The starting design was a 73-residue minibinder that lay with its second and third helices against an archease domain-containing protein from Chloroflexota.

Target: MNGYKEVEHTADIALQVWAEDFYTLLRKAAEGLYALMGVKLATASTLQRLFTLPQGSKETILVDFLTELLFLVEEDGLFLSGFCFDASQDAISVRSTGEKILTLSREIKAVTFHNLHVETTDQGFSTTITFDV

Starting binder: QLTLAEQRLIAIYEDFIEQLLRSNLPRRESSEMLREFFYSTREEAHEMGISDDSIYRIQRRMWRRYRARFRQQ

Predicted starting complex, target first:
């Protein structure tokens, strides 16, 4: 008996995001990421989280932001929302509300730069983000 | 297929992770040190000729290995 079969090496999924301004784009990207992960929240109390992102291109800030969200899911089991952004010359401070995650239905290994462009549009910004799963 | 530069970056992170795992630090402090190390080595990785995409993918891989190994302690 002879044969061959194609073996899949990676699986990617993509998220299209659009918003009127860049920080709202980040908020929508976060919501989309958690939706892709299938987050179910516990009925527990909320808490606050603070982190910083380095200044850079919009693409780099977006990837760093979503990557921090992945770290917090994995390290602390936290879903973040209610983002407040405070930019300085060197960094962006991000403050948020955190809630404990009960379950996830899908693991996301990485946020990628694959074909990543944050486009300026008549109505604000638009991008498509590819994730490794 | 990993380039030689990518293999070197992985080895740098593996060595640092071994040091963290042996340090007996609390998990949260250990994890923060690793994340800061990722940020501090980003420019050096660029100078080694590694693309942004590869740098972030390697860092995520190393983070996930660290997490798996830390739980085994």

Binder arginines met the target's acidic D64, E68, E74, E75 and E107, while binder F38 and W63 rested against target F71, and binder Y56 against target V63 and F113. All structures and binding outcomes here were computed, with nothing measured. Each variant was compared with the parent sequence, meaning the best design up to that point.

With D to S at position 53, Y to V at 56 and R to Y at 60, the binder was predicted to grip worse. The small V56 kept target F113 but lost V63 and the hydrogen bond to D64. Binder Y60 reached target F71, though its link to E74 became a hydrogen bond instead of a salt bridge.

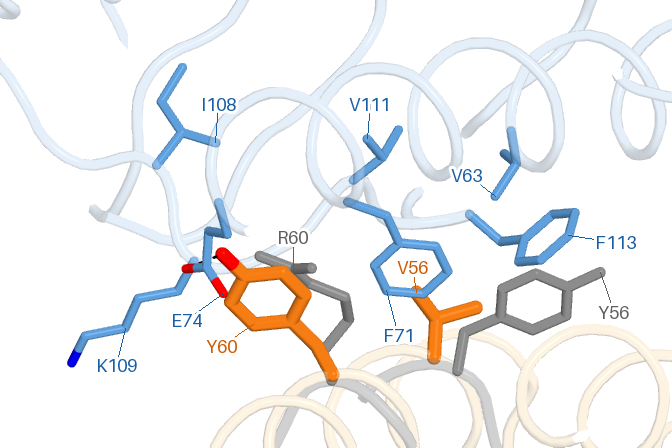
R to Y at 60 and Y to V at 56 near target V63, F71, E74 and F113, with old side chains gray, new ones orange and target residues blue. These views use one predicted model apiece and draw its polar contacts as dashes; the text goes by what most predictions agree on, which may be fewer bonds.

For R to Q at position 27, S to L at 31 and R to K at 35, the predicted call was unfavorable. Binder Q27 and L31 gave up the polar bonds to target E75, while K35 kept the E68 salt bridge but lost F71. Leaving that carboxylate with fewer partners may have been costly.

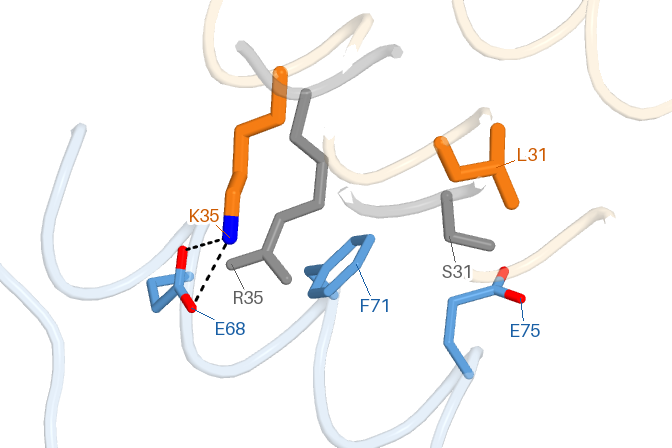
R to K at 35 and S to L at 31 beside target E68, F71 and E75.

Mutating D to G at position 53, Y to E at 56 and W to Y at 63 was strongly unfavorable for predicted binding. The model could not place this variant reliably. Glycine tends to loosen helices, and binder E56 would have brought negative charge toward target D64.

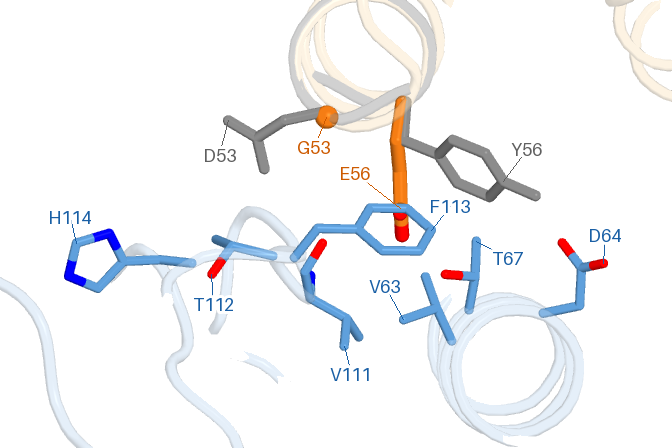
Y to E at 56 and D to G at 53, overlaid on the parent's pose near target V63, D64 and F113.

With F to Y at position 38, R to N at 42 and R to E at 67, the modelled grip was far worse, and no dependable pose emerged. The arginines had paired with target D64 and E75, so those attractions were gone, and the new glutamate probably added repulsion.

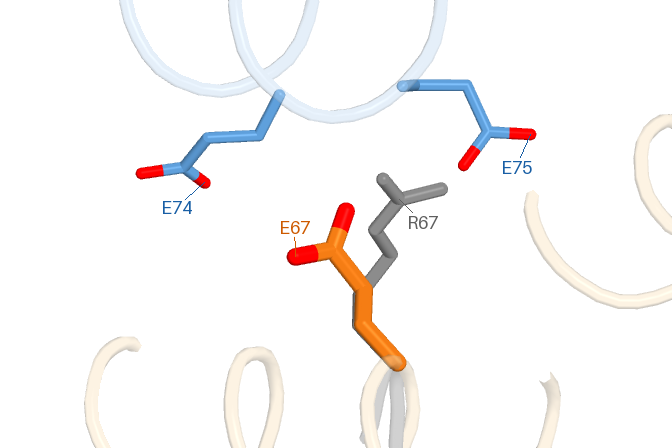
R to E at 67, overlaid on the parent's pose beside target E74 and E75.

R to Q at position 27, Y to F at 39 and R to K at 64 drew an unfavorable prediction. Binder F39 kept target P54 and added D64. However, Q27 only hydrogen-bonded to target E75, and K64 held E107 without E74, so lost charge pairing was a plausible cause.

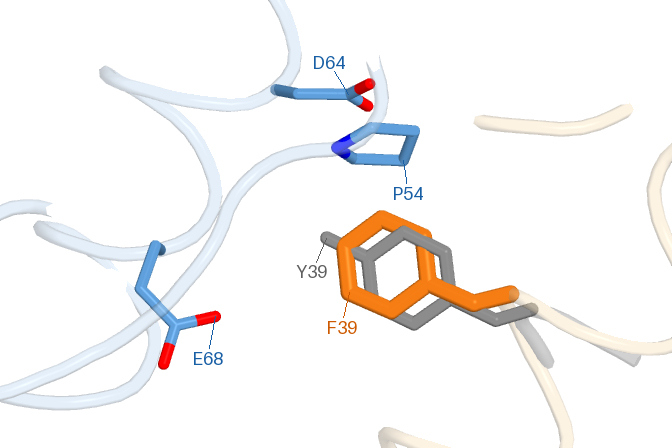
Y to F at 39 with target P54, D64 and E68.

Changing S to E at position 31, R to K at 57 and R to Q at 60 was predicted to hurt binding badly. The placement became uncertain. Binder E31 would have put an acid where serine had bonded to target E75, and Q60 could not form the salt bridge to E74.

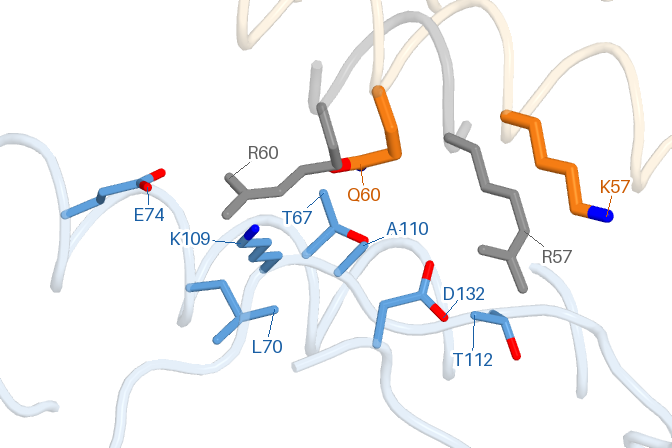
R to Q at 60 and R to K at 57 near target E74, A110 and D132.

With S to Q at position 31, R to I at 60 and R to N at 64, the binder was expected to grip far worse, and its pose was unresolved. Both arginines had formed salt bridges with target E74, so removing them together may have left that acid unsatisfied.

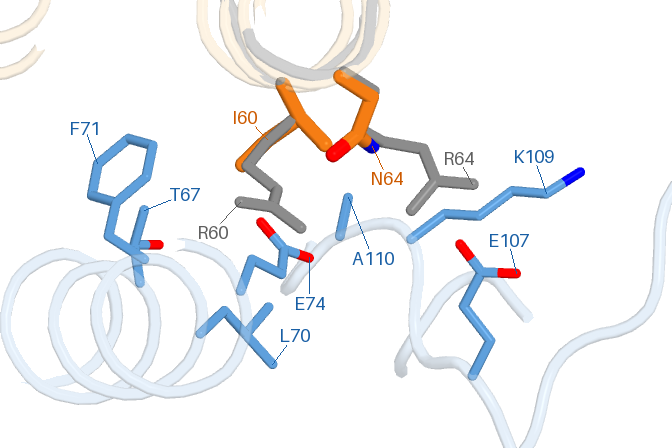
R to I at 60 and R to N at 64, overlaid on the parent's pose near target L70, E74 and E107.

For D to A at position 52, R to S at 60 and R to Q at 64, the computed verdict was strongly unfavorable. Without a trustworthy pose, I could only infer that losing the same arginines mattered, and that serine was too short to cover target L70 and A110.

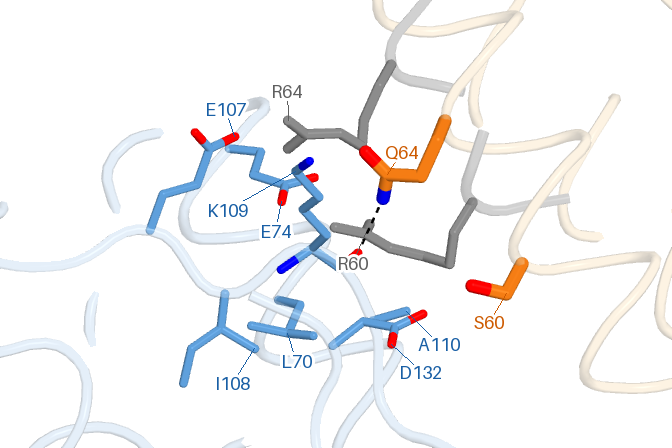
R to S at 60 and R to Q at 64 near target L70, E74, E107 and A110.

The combination of Y to F at position 56, R to K at 57 and R to L at 60 was unfavorable for predicted binding. Binder F56 kept its packing but lacked the hydroxyl for target D64, and K57 only grazed T112 and D132. Binder L60 lay against target F71 and A110, while the unchanged R64 lost its bridge to E107.

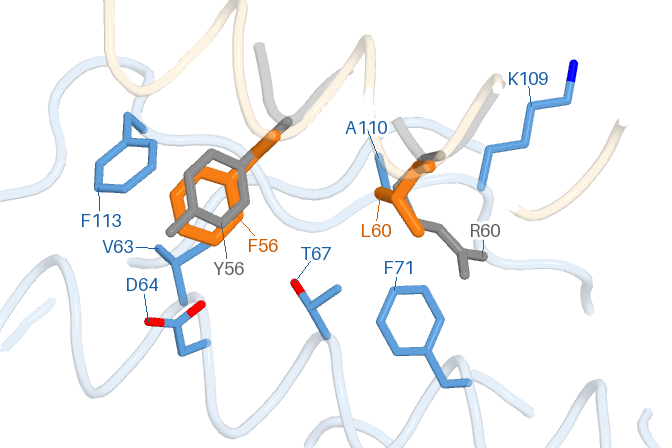
Y to F at 56 and R to L at 60 among target V63, D64, F71 and A110.

With R to Q at position 28, W to F at 63 and R to K at 64, the predicted grip was about the same, so the parent sequence stayed. Binder Q28 lost the bridge to target D76 but also removed a like charge near R49, possibly an even trade. Binder F63 still covered target F71 and E75, and K64 still paired with E107.

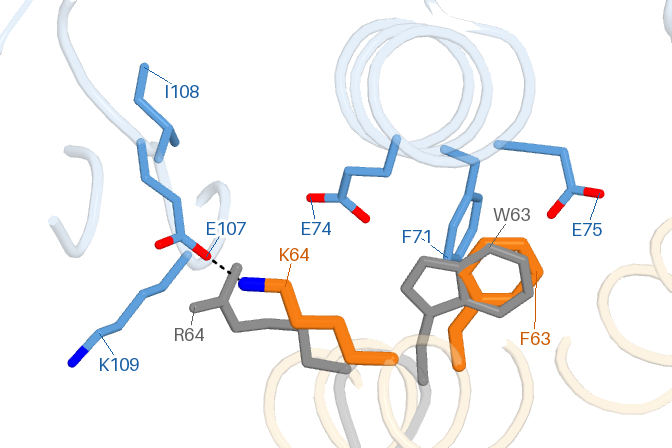
R to K at 64 and W to F at 63 near target F71, E75 and E107.

R to Y at position 27, Y to H at 39 and R to A at 64 received a strongly unfavorable prediction. No convincing complex formed in the model. The mutations removed positive partners for target E74, E75 and E107, and altered the ring resting on P54.

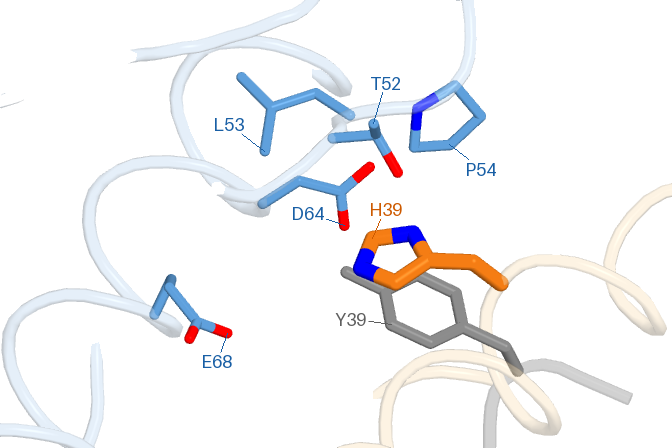
Y to H at 39 near target P54, D64 and E68.

Substituting R to D at position 35, R to S at 42 and R to N at 60 was very unfavorable for modelled binding, with no settled pose. These arginines had paired with target E68, D64 and E74, respectively, and the new aspartate would likely have repelled E68.

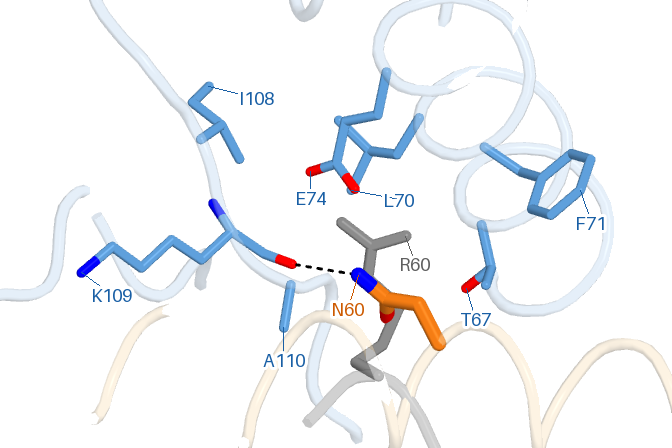
R to N at 60 near target L70, F71, E74 and A110.

With F to Y at position 38, Y to F at 56 and R to D at 64, the binder was predicted to grip far worse. Binder Y38 no longer held target F71, and F56 lost the hydrogen bond to target D64. The new aspartate merely brushed target K109, abandoning the bridges to E74 and E107.

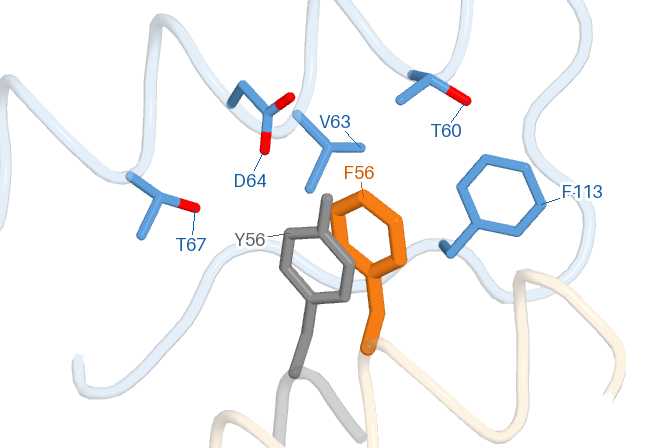
Y to F at 56 among target V63, D64, T67 and F113.

For R to W at position 60, W to F at 63 and R to L at 67, the predicted call was favorable, and this became the parent sequence. Binder W60 spread across target L70, F71, E74 and K109, keeping the hydrogen bond to the K109 backbone. Binder F63 stayed on target F71, and L67 lay along E74 and E75. Binder R35 gained a bridge to E75, so nonpolar packing may have paid off while other arginines served the acids.

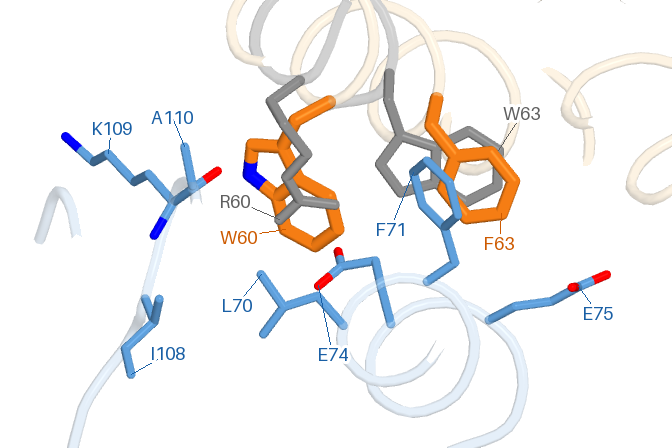
R to W at 60 and W to F at 63 against target L70, F71, E74 and K109.

Mutating R to A at position 42, Y to P at 56 and F to M at 63 was strongly unfavorable for predicted binding. The pose could not be pinned down. Target D64 would have lost its salt bridge and hydrogen bond, and proline probably distorted the binder's third helix.

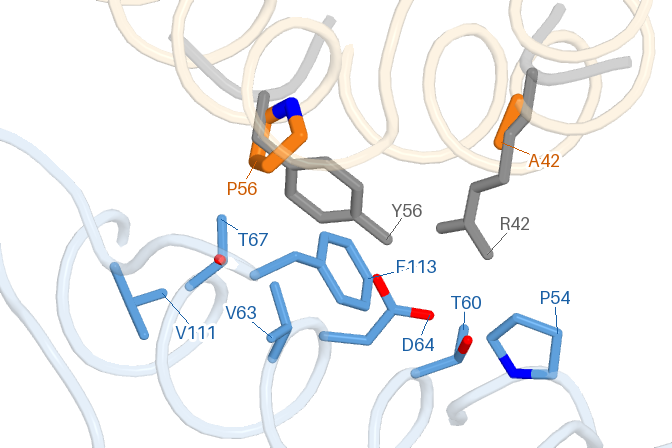
Y to P at 56 and R to A at 42 near target V63, D64 and F113.

With R to A at position 8, W to I at 60 and L to V at 67, the modelled grip was better, and these mutations were kept. Binder position 8 made no stable target contact before or after. Binder I60 settled against target T67 and A110, V67 stayed along E74 and E75, and R64 gained a hydrogen bond to the target's I108 backbone. The smaller residues may have allowed a closer fit. Isoleucine at 60 had fared badly earlier, but in a variant that also lacked R64.

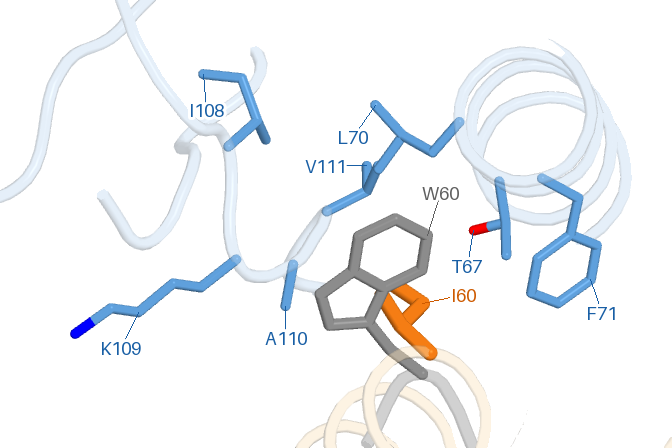
W to I at 60 near target T67, L70, F71 and A110.

That variant was the overall best, predicted with a confident interface to bind far better than the start. It carried A8, I60, F63 and V67.

Final binder: QLTLAEQALIAIYEDFIEQLLRSNLPRRESSEMLREFFYSTREEAHEMGISDDSIYRIQIRMFRRYVARFRQQ

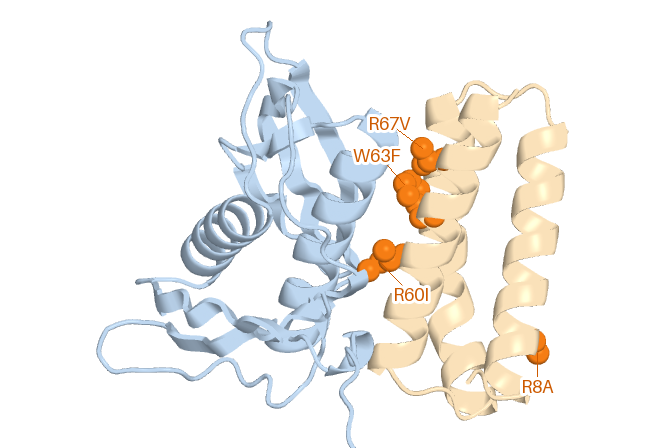
The final complex, with the target pale blue, the binder pale orange and side chains differing from the start as orange spheres.

Taken together, the predictions favored a nonpolar center bordered by positive charge, although no mutation was tested alone. In the center, the best design used isoleucine at binder 60 against target T67 and A110, phenylalanines at 38 and 63 against F71, and valine at 67 along E74 and E75. Tyrosine suited binder 56, where it both covered target V63 and F113 and hydrogen-bonded to D64.

Around that center, the predictions favored arginines at binder 27, 35, 42, 57 and 64, facing target E75, E68, D64, D132 and E74/E107, respectively. Every variant without a positive residue at 42 or 64 fared far worse. The things to avoid appeared to be acids at binder 31, 35, 56, 64 or 67, small or neutral polar residues such as serine, asparagine and glutamine at 60, and proline or glycine within the third helix.